User: A tryptophan sits in a helix at the very start of this target, a HIRAN domain-containing protein from Hyphomicrobiales. What suits a 64-residue minibinder to this protein?

Target: MSWIGKMFGLNSAAPPRVSATQLKHGRGWTTEVVGESKYQDALSRSYRRHGGRDRHPKVMAELVPELDNPYDENAVMIFIDGQKIGYLRREKAAEYRTVLGEKTGSCSAKIVGGFERDDGGRAFFGVKLNMSWPPSFVAQGKG

Starting binder: QSIFDKEYVTEEEFLKYKEEFKKYLREQREEAKKNGISPDYVEKIRDVVIDAFIELIQKYQRSQ

This is the structural model for those sequences.
Amino acid sequence: MSWIGKMFGLNSAAPPRVSATQLKHGRGWTTEVVGESKYQDALSRSYRRHGGRDRHPKVMAELVPELDNPYDENAVMIFIDGQKIGYLRREKAAEYRTVLGEKTGSCSAKIVGGFERDDGGRAFFGVKLNMSWPPSFVAQGKG
Amino acid sequence: QSIFDKEYVTEEEFLKYKEEFKKYLREQREEAKKNGISPDYVEKIRDVVIDAFIELIQKYQRSQ
């Protein structure tokens, strides 16, 4: 208990971020993200930041194994602009964990949807990722 | 000294704190169920702990 309280107090300042290792590209933005409906405010912010007039702005996404998910022990979170915006599908998350373990990765993503419908409502924003399957990292040129 | 002050972490340190974070989150969920605490409160705690764990992963991954 006390060490966790000390940890949270010591981490009140934003920590420096290390770049996540780049995943190999696939043949397009075909990898699905799920659960975006819960993160629409974050997606709307990223959409506006990266060129809200473009139909499908391209951004960088980070893939992060989720600690202690009660619904899927293999869950892999997706972050854009430092904000959680969804998850890999269950079967893809399991493959990611099998191949890459606890490692984080990064890849290109597109923010899709968000168009105004004829009835005045707005379609949900979604995300598609460009990464190879099975997942692997781009070679770093170092041993 | 805090683990978050270190530039790198060993595999032993990573696994230790991974389990500490999991235990803490499990305890918070159990306490919330017992006391009828809002799921939103538990989710905020998870967000803070998840951010800390992401930093720990990066320290470990950097040392690989």

What happens with R to M at position 26 in binder helix 1 and E to D at 55 in helix 2?

Model: All structures and binding effects here come from computation, not experiment. Each variant is compared with the template, the best design so far. The starting binder has no reliable placement, so its contacts are unknown. This pair is disfavored, and no trustworthy pose emerges to explain why.

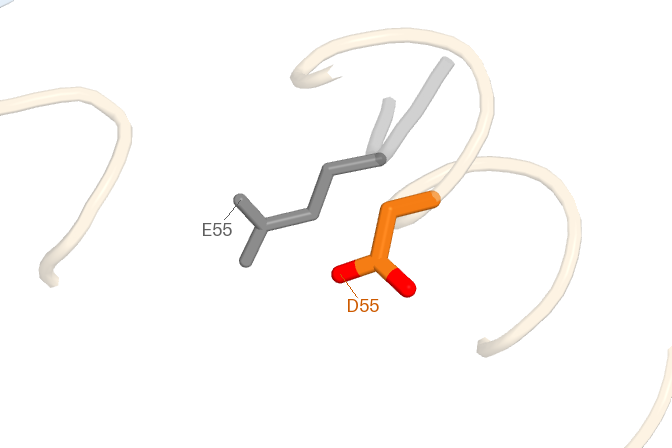
E to D at position 55, with the old binder overlaid on the new pose, the old side chain gray and the new orange; target residues, otherwise blue, are too distant to draw. In every panel, a dashed line is a polar contact in that particular model; the text goes by what most predictions agree on, which may be fewer bonds.

User: And V to I at position 48 with S to G at 63, both in helix 2?

Model: The modelled interaction is essentially unchanged. The placement remains uncertain, and the template stays.

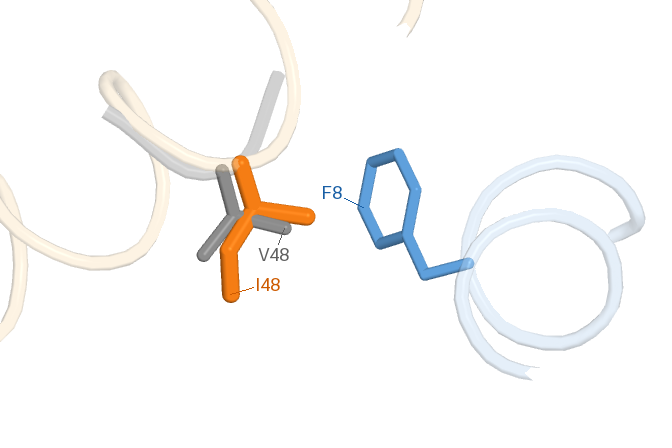
V to I at position 48, with target F8.

User: What about K to N at position 22 in helix 1, with V to Y at 48?

Model: The calculation disfavors them, again without dependable contacts to interpret.

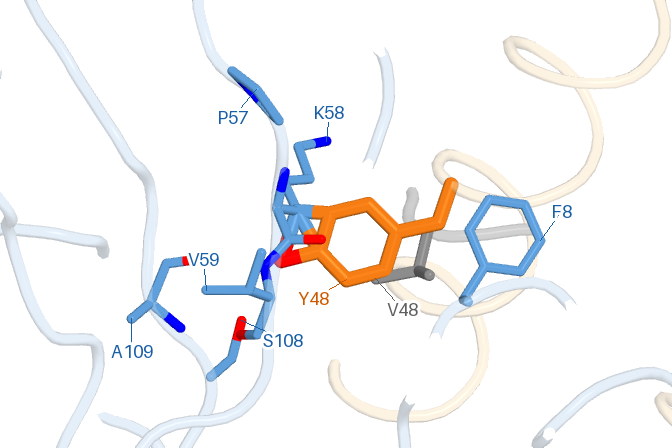
V to Y at position 48, the old binder overlaid on the new pose, with target F8, P57 and K58.

User: Does I to F at position 54, in helix 2, change things?

Model: The modelled interaction gets weaker. Where the ring would sit is unresolved.

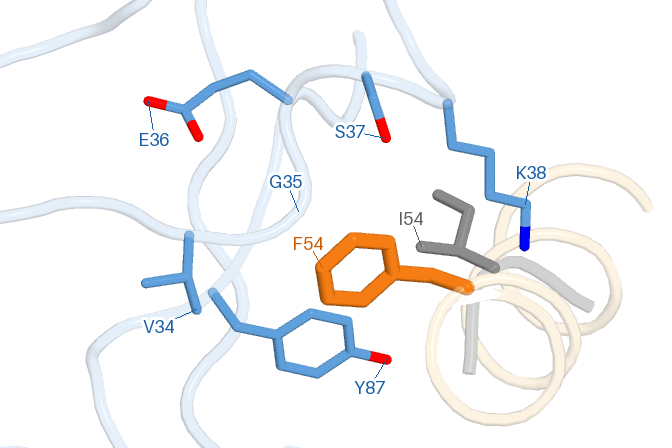
I to F at position 54, the old binder overlaid on the new pose, with target V34, E36 and Y87.

User: How about F to I at position 21 in helix 1, with E to Y at 43 in helix 2?

Model: This variant is disfavored, and its pose is too uncertain to suggest a cause.

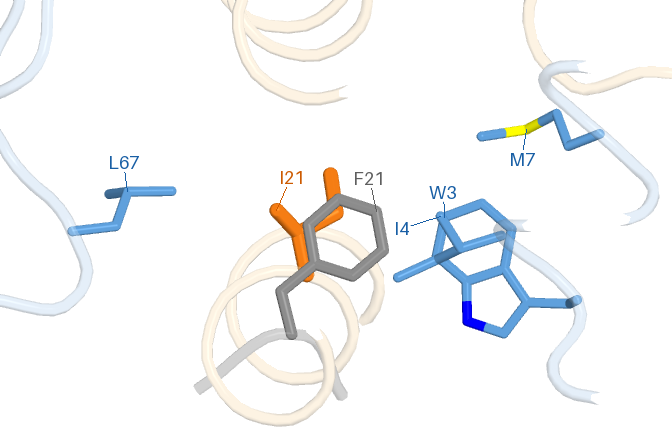
F to I at position 21, with target W3, I4, M7 and L67.

User: What of F to W at position 53 and R to F at 62, both in helix 2?

Model: The modelled interaction gets stronger, and this becomes the template, now with a credible pose. Binder W53 hydrogen-bonds to the backbone of target P65 and lies against L67 and E102, while binder F62 rests on target V18. Tryptophan's ring NH, which phenylalanine lacks, may help fix the placement, but neither mutation is tested alone.

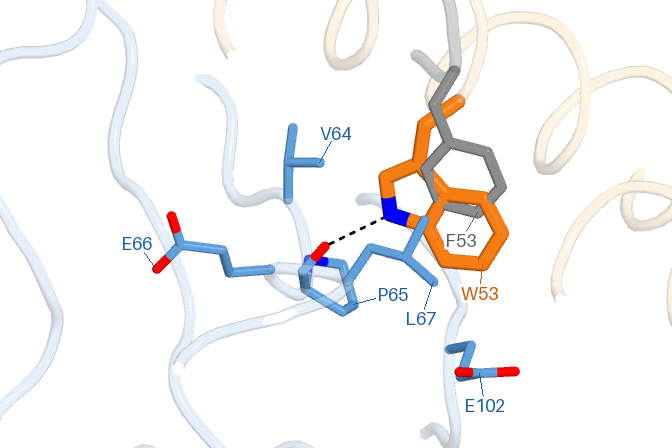
F to W at position 53, with target P65, L67 and E102.

User: And L to F at position 25, in helix 1?

Model: The leucine only grazes target L67 and D68. Its replacement is disfavored by the calculation. F25 presses on target D68, and binder V49 and D51 gain contacts, but I54 loses target R17. The bulkier ring may shift the binder while making a poor partner for aspartate.

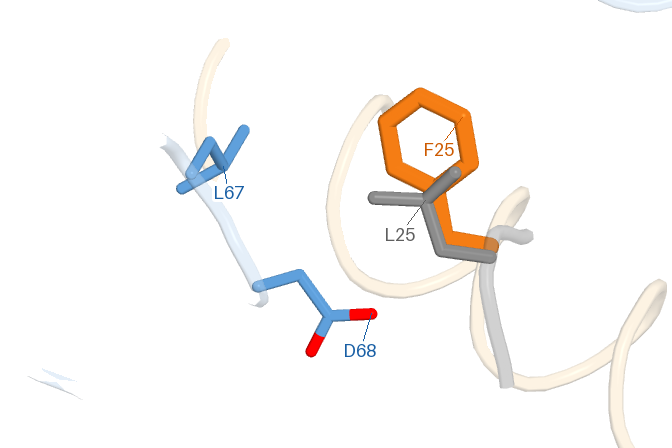
L to F at position 25, with target L67 and D68.

User: What does I to Y at position 57 do?

Model: This helix 2 isoleucine sits against target K103 and T104. With tyrosine, the modelled interaction gets much weaker and the pose becomes unreliable. The site may lack room for the ring.

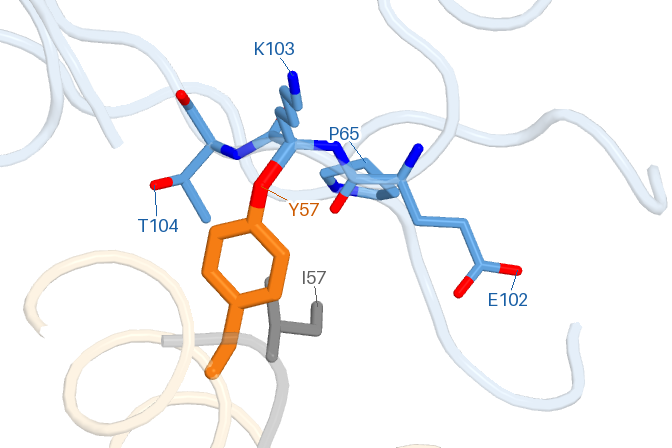
I to Y at position 57, with target P65, K103 and T104.

User: How about F to Y at position 4 with K to D at 18?

Model: Binder F4, in the opening loop, touches target M7. K18, in helix 1, contacts target L67 and forms a salt bridge with E102. The pair is heavily disfavored, leaving no clear placement. Repulsion between aspartate and target E102 is plausible, though the tyrosine could contribute.

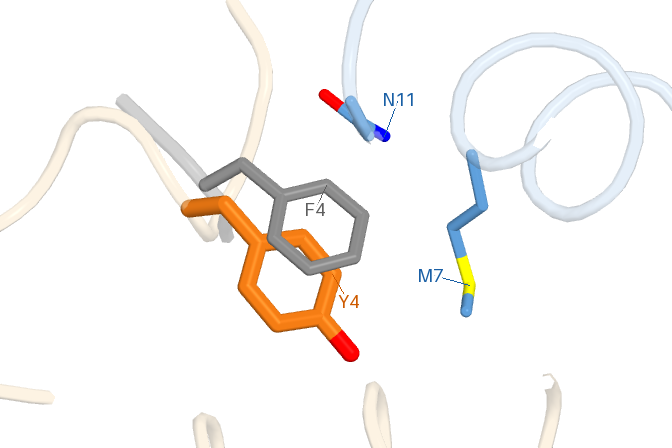
F to Y at position 4, the variant overlaid on the earlier pose, with target M7 and N11.

User: And S to D at position 2 with Q to R at 61?

Model: Binder S2, in the loop, has no lasting contact, while Q61 in helix 2 touches target K103 and hydrogen-bonds to the T104 backbone. The modelled interaction gets far weaker, and the pose is no longer dependable. Arginine may fit poorly beside the target lysine, but the two effects cannot be separated.

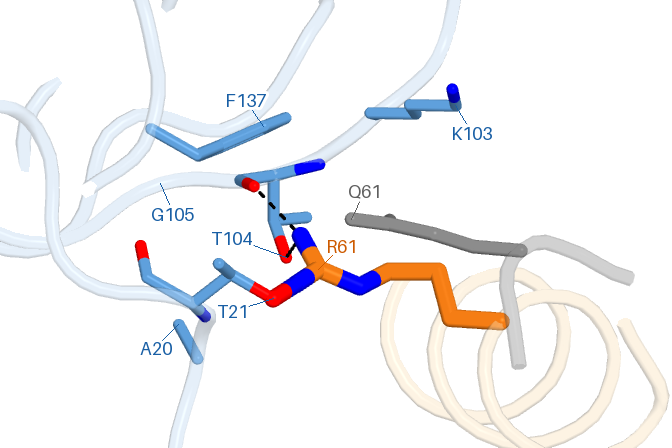
Q to R at position 61, with target T21, K103 and T104.

User: What about I to A at position 54 with F to Y at 62?

Model: Binder I54 lies against target R17 and V64, and F62 against V18. The calculation strongly disfavors this variant and cannot place it reliably. Alanine removes nonpolar bulk and tyrosine adds a polar hydroxyl; either might spoil the packing.

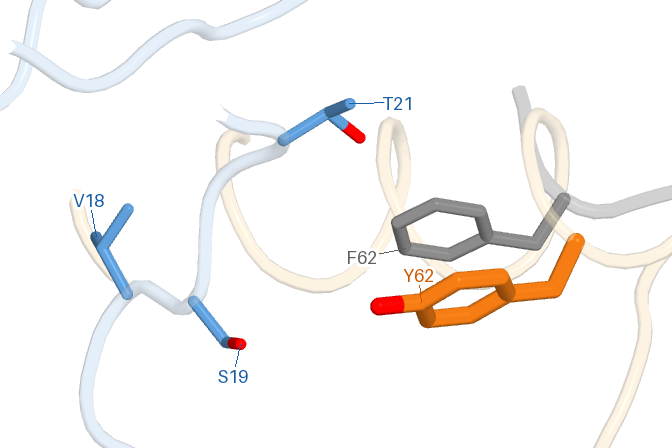
F to Y at position 62, with target V18, S19 and T21.

User: How does D to H at position 51 fare?

Model: This helix 2 aspartate forms a salt bridge with target R17. With histidine, the modelled interaction gets much stronger, making this the template. H51 hydrogen-bonds to target N11 and packs against N11 and P16. Binder F4 gains target K6 and L10, and D5 forms a salt bridge with K6, although binder I54, I57 and Q58 lose contacts. Histidine seems to let the binder's loop settle against the target's first helix.

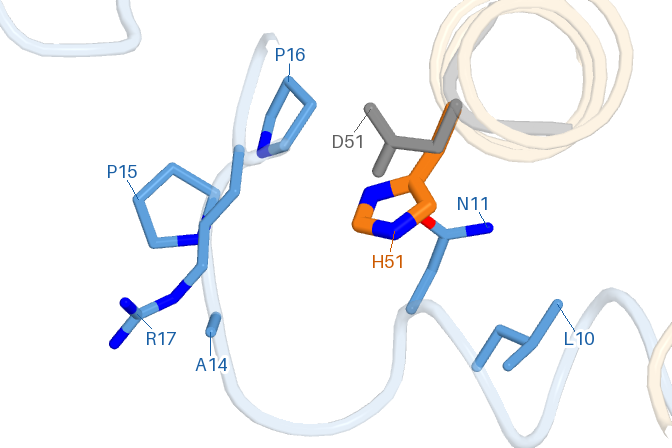
D to H at position 51, with target N11, P16 and R17.

User: And K to D at position 18 with K to R at 22?

Model: Both lysines touch target L67; K18 also pairs with target E102, and K22 meets D68. The variant is sharply disfavored and has no settled pose. Both variants carrying D18 fare badly, which suggests charge repulsion, though neither isolates it.

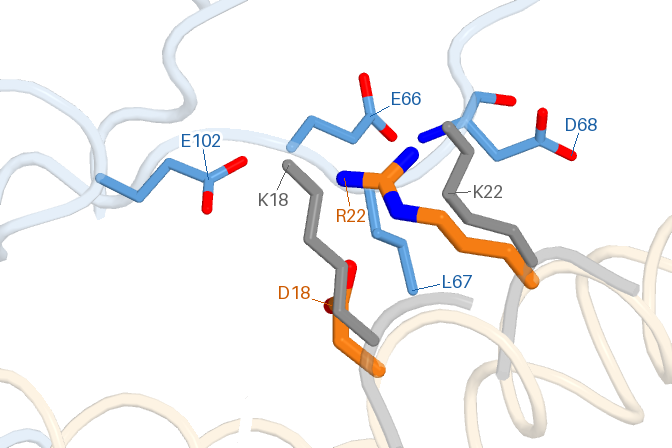
K to R at position 22 and K to D at 18, overlaid on the earlier pose, with target L67, D68 and E102.

User: What does Q to E at position 61 do?

Model: The glutamine now hydrogen-bonds to target T21 and T104, including the latter's backbone, and touches K103. The modelled interaction gets far weaker. E61 keeps the bonds to T104 but loses T21 and K103, and a new salt bridge from binder E43 to target K38 does not compensate. This site probably prefers a neutral amide that both donates and accepts hydrogen bonds, consistent with the arginine variant.

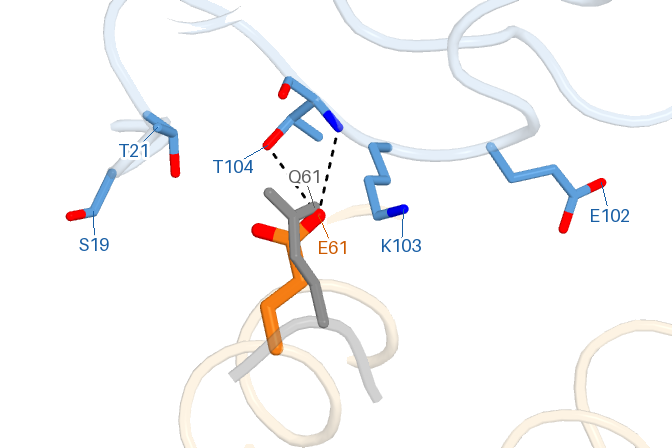
Q to E at position 61, with target T21, K103 and T104.

User: How about Y to M at position 24, in helix 1?

Model: The tyrosine rests on target W3 and I4. Methionine is disfavored by the calculation. It reaches target W3, M7 and F8, but binder F4 loses target K6, M7 and L10. The tyrosine ring may hold the target helix where the binder's loop can meet it.

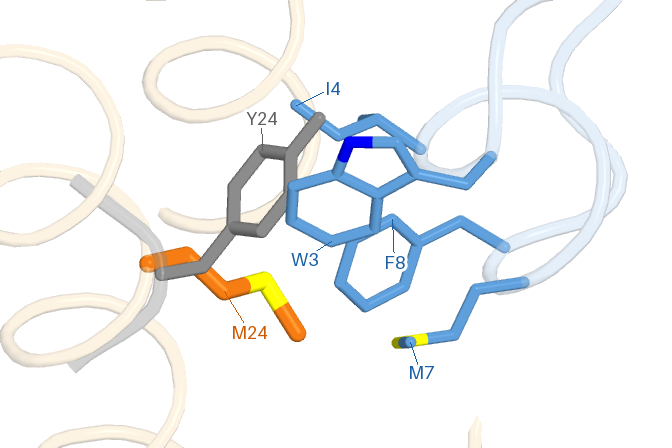
Y to M at position 24, with target W3, I4, M7 and F8.

User: And D to G at position 5 with Y to L at 24?

Model: Binder D5 pairs with target K6, while Y24 meets W3 and I4. Here the modelled interaction gets weaker. G5 has no steady partner, L24 just brushes target M7, and binder F4 again loses contacts. That fits a role for the ring, though the missing salt bridge may also matter.

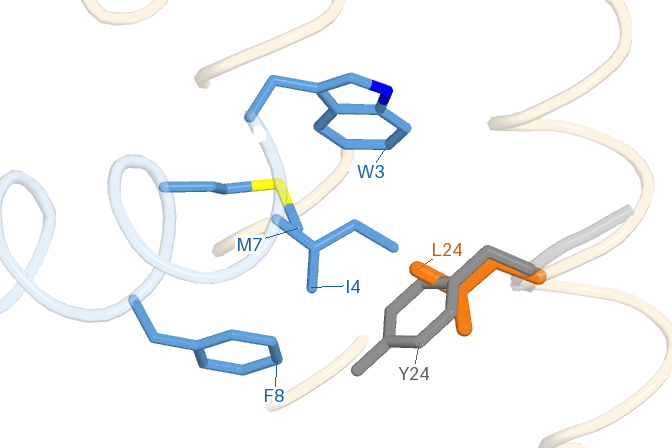
Y to L at position 24, with target W3, I4, M7 and F8.

User: What of I to Q at position 50 and Y to W at 60, both in helix 2?

Model: I50 touches target M77, and Y60 makes no consistent contact. The calculation favors the pair, which joins the template. Q50 hydrogen-bonds to the backbone of target L67, and W60 lies on target E102 and K103. Either gain might outweigh binder I54 leaving target V18 and I57 leaving T104.

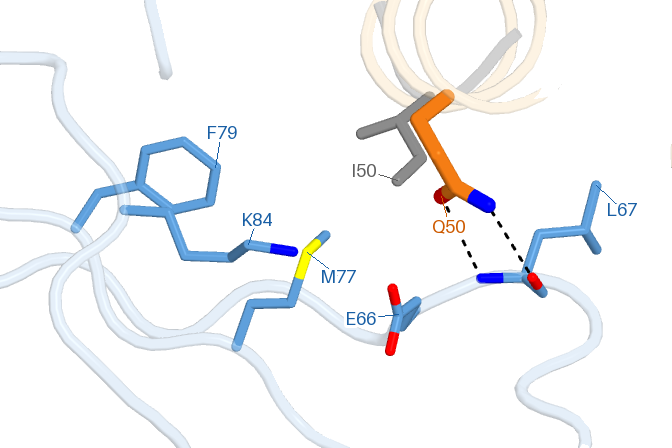
I to Q at position 50, with target E66, L67 and M77.

User: And P to E at position 39, in helix 2?

Model: The proline has no regular target partner. The modelled interaction stays about level, so the template is kept. Glutamate finds no partner either, which probably explains the indifference.

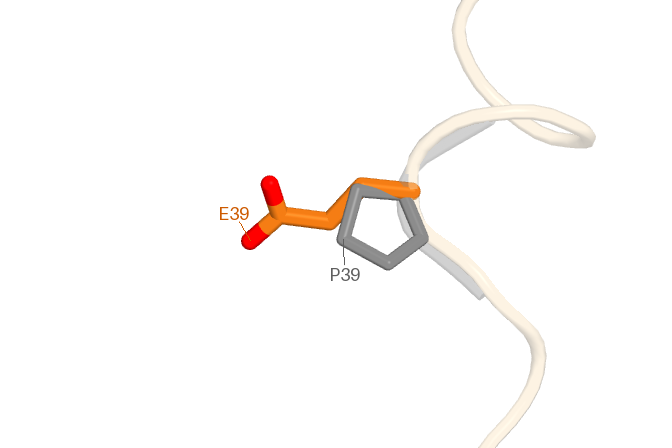
P to E at position 39, with no target residue near enough to draw.

User: Which design comes out best, and what does this target want?

Model: The best carries Q50, H51, W53, W60 and F62. Its modelled interaction is much stronger than the starting binder's, with a confidently predicted interface.

Best design: QSIFDKEYVTEEEFLKYKEEFKKYLREQREEAKKNGISPDYVEKIRDVVQHAWIELIQKWQFSQ

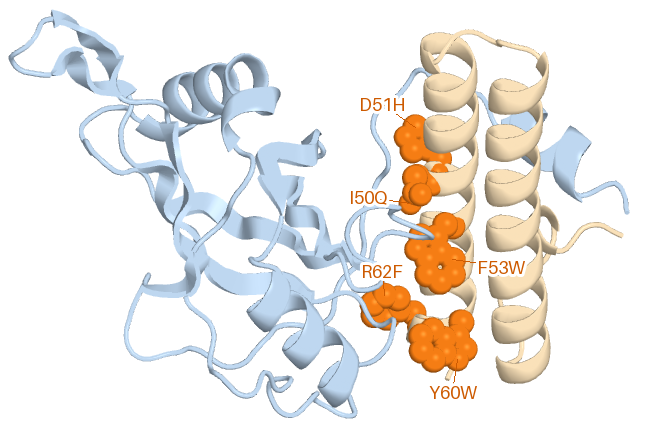
The final complex, with the target pale blue, the binder pale orange and side chains that differ from the start as orange spheres.

The predictions favor a helix 2 whose side chains hydrogen-bond to the target's backbone: Q50 to target L67, W53 to P65, and a neutral Q61 to T104. Around these, they favor histidine at 51 against target P16, isoleucines at 54 and 57, and aromatic rings at 60 and 62, which cover target E102 and K103, and S19 and A20, respectively. Support for Q50, W53, W60 and F62 comes only from paired mutations.

Elsewhere, they favor the binder's aromatic F4 and Y24 around target W3 and M7, with complementary charges from binder D5 to target K6 and binder K18 to target E102. They argue against glutamate at 61, phenylalanine at 25, tyrosine at 57, losing the ring at 24 and, less certainly, an acid at 18.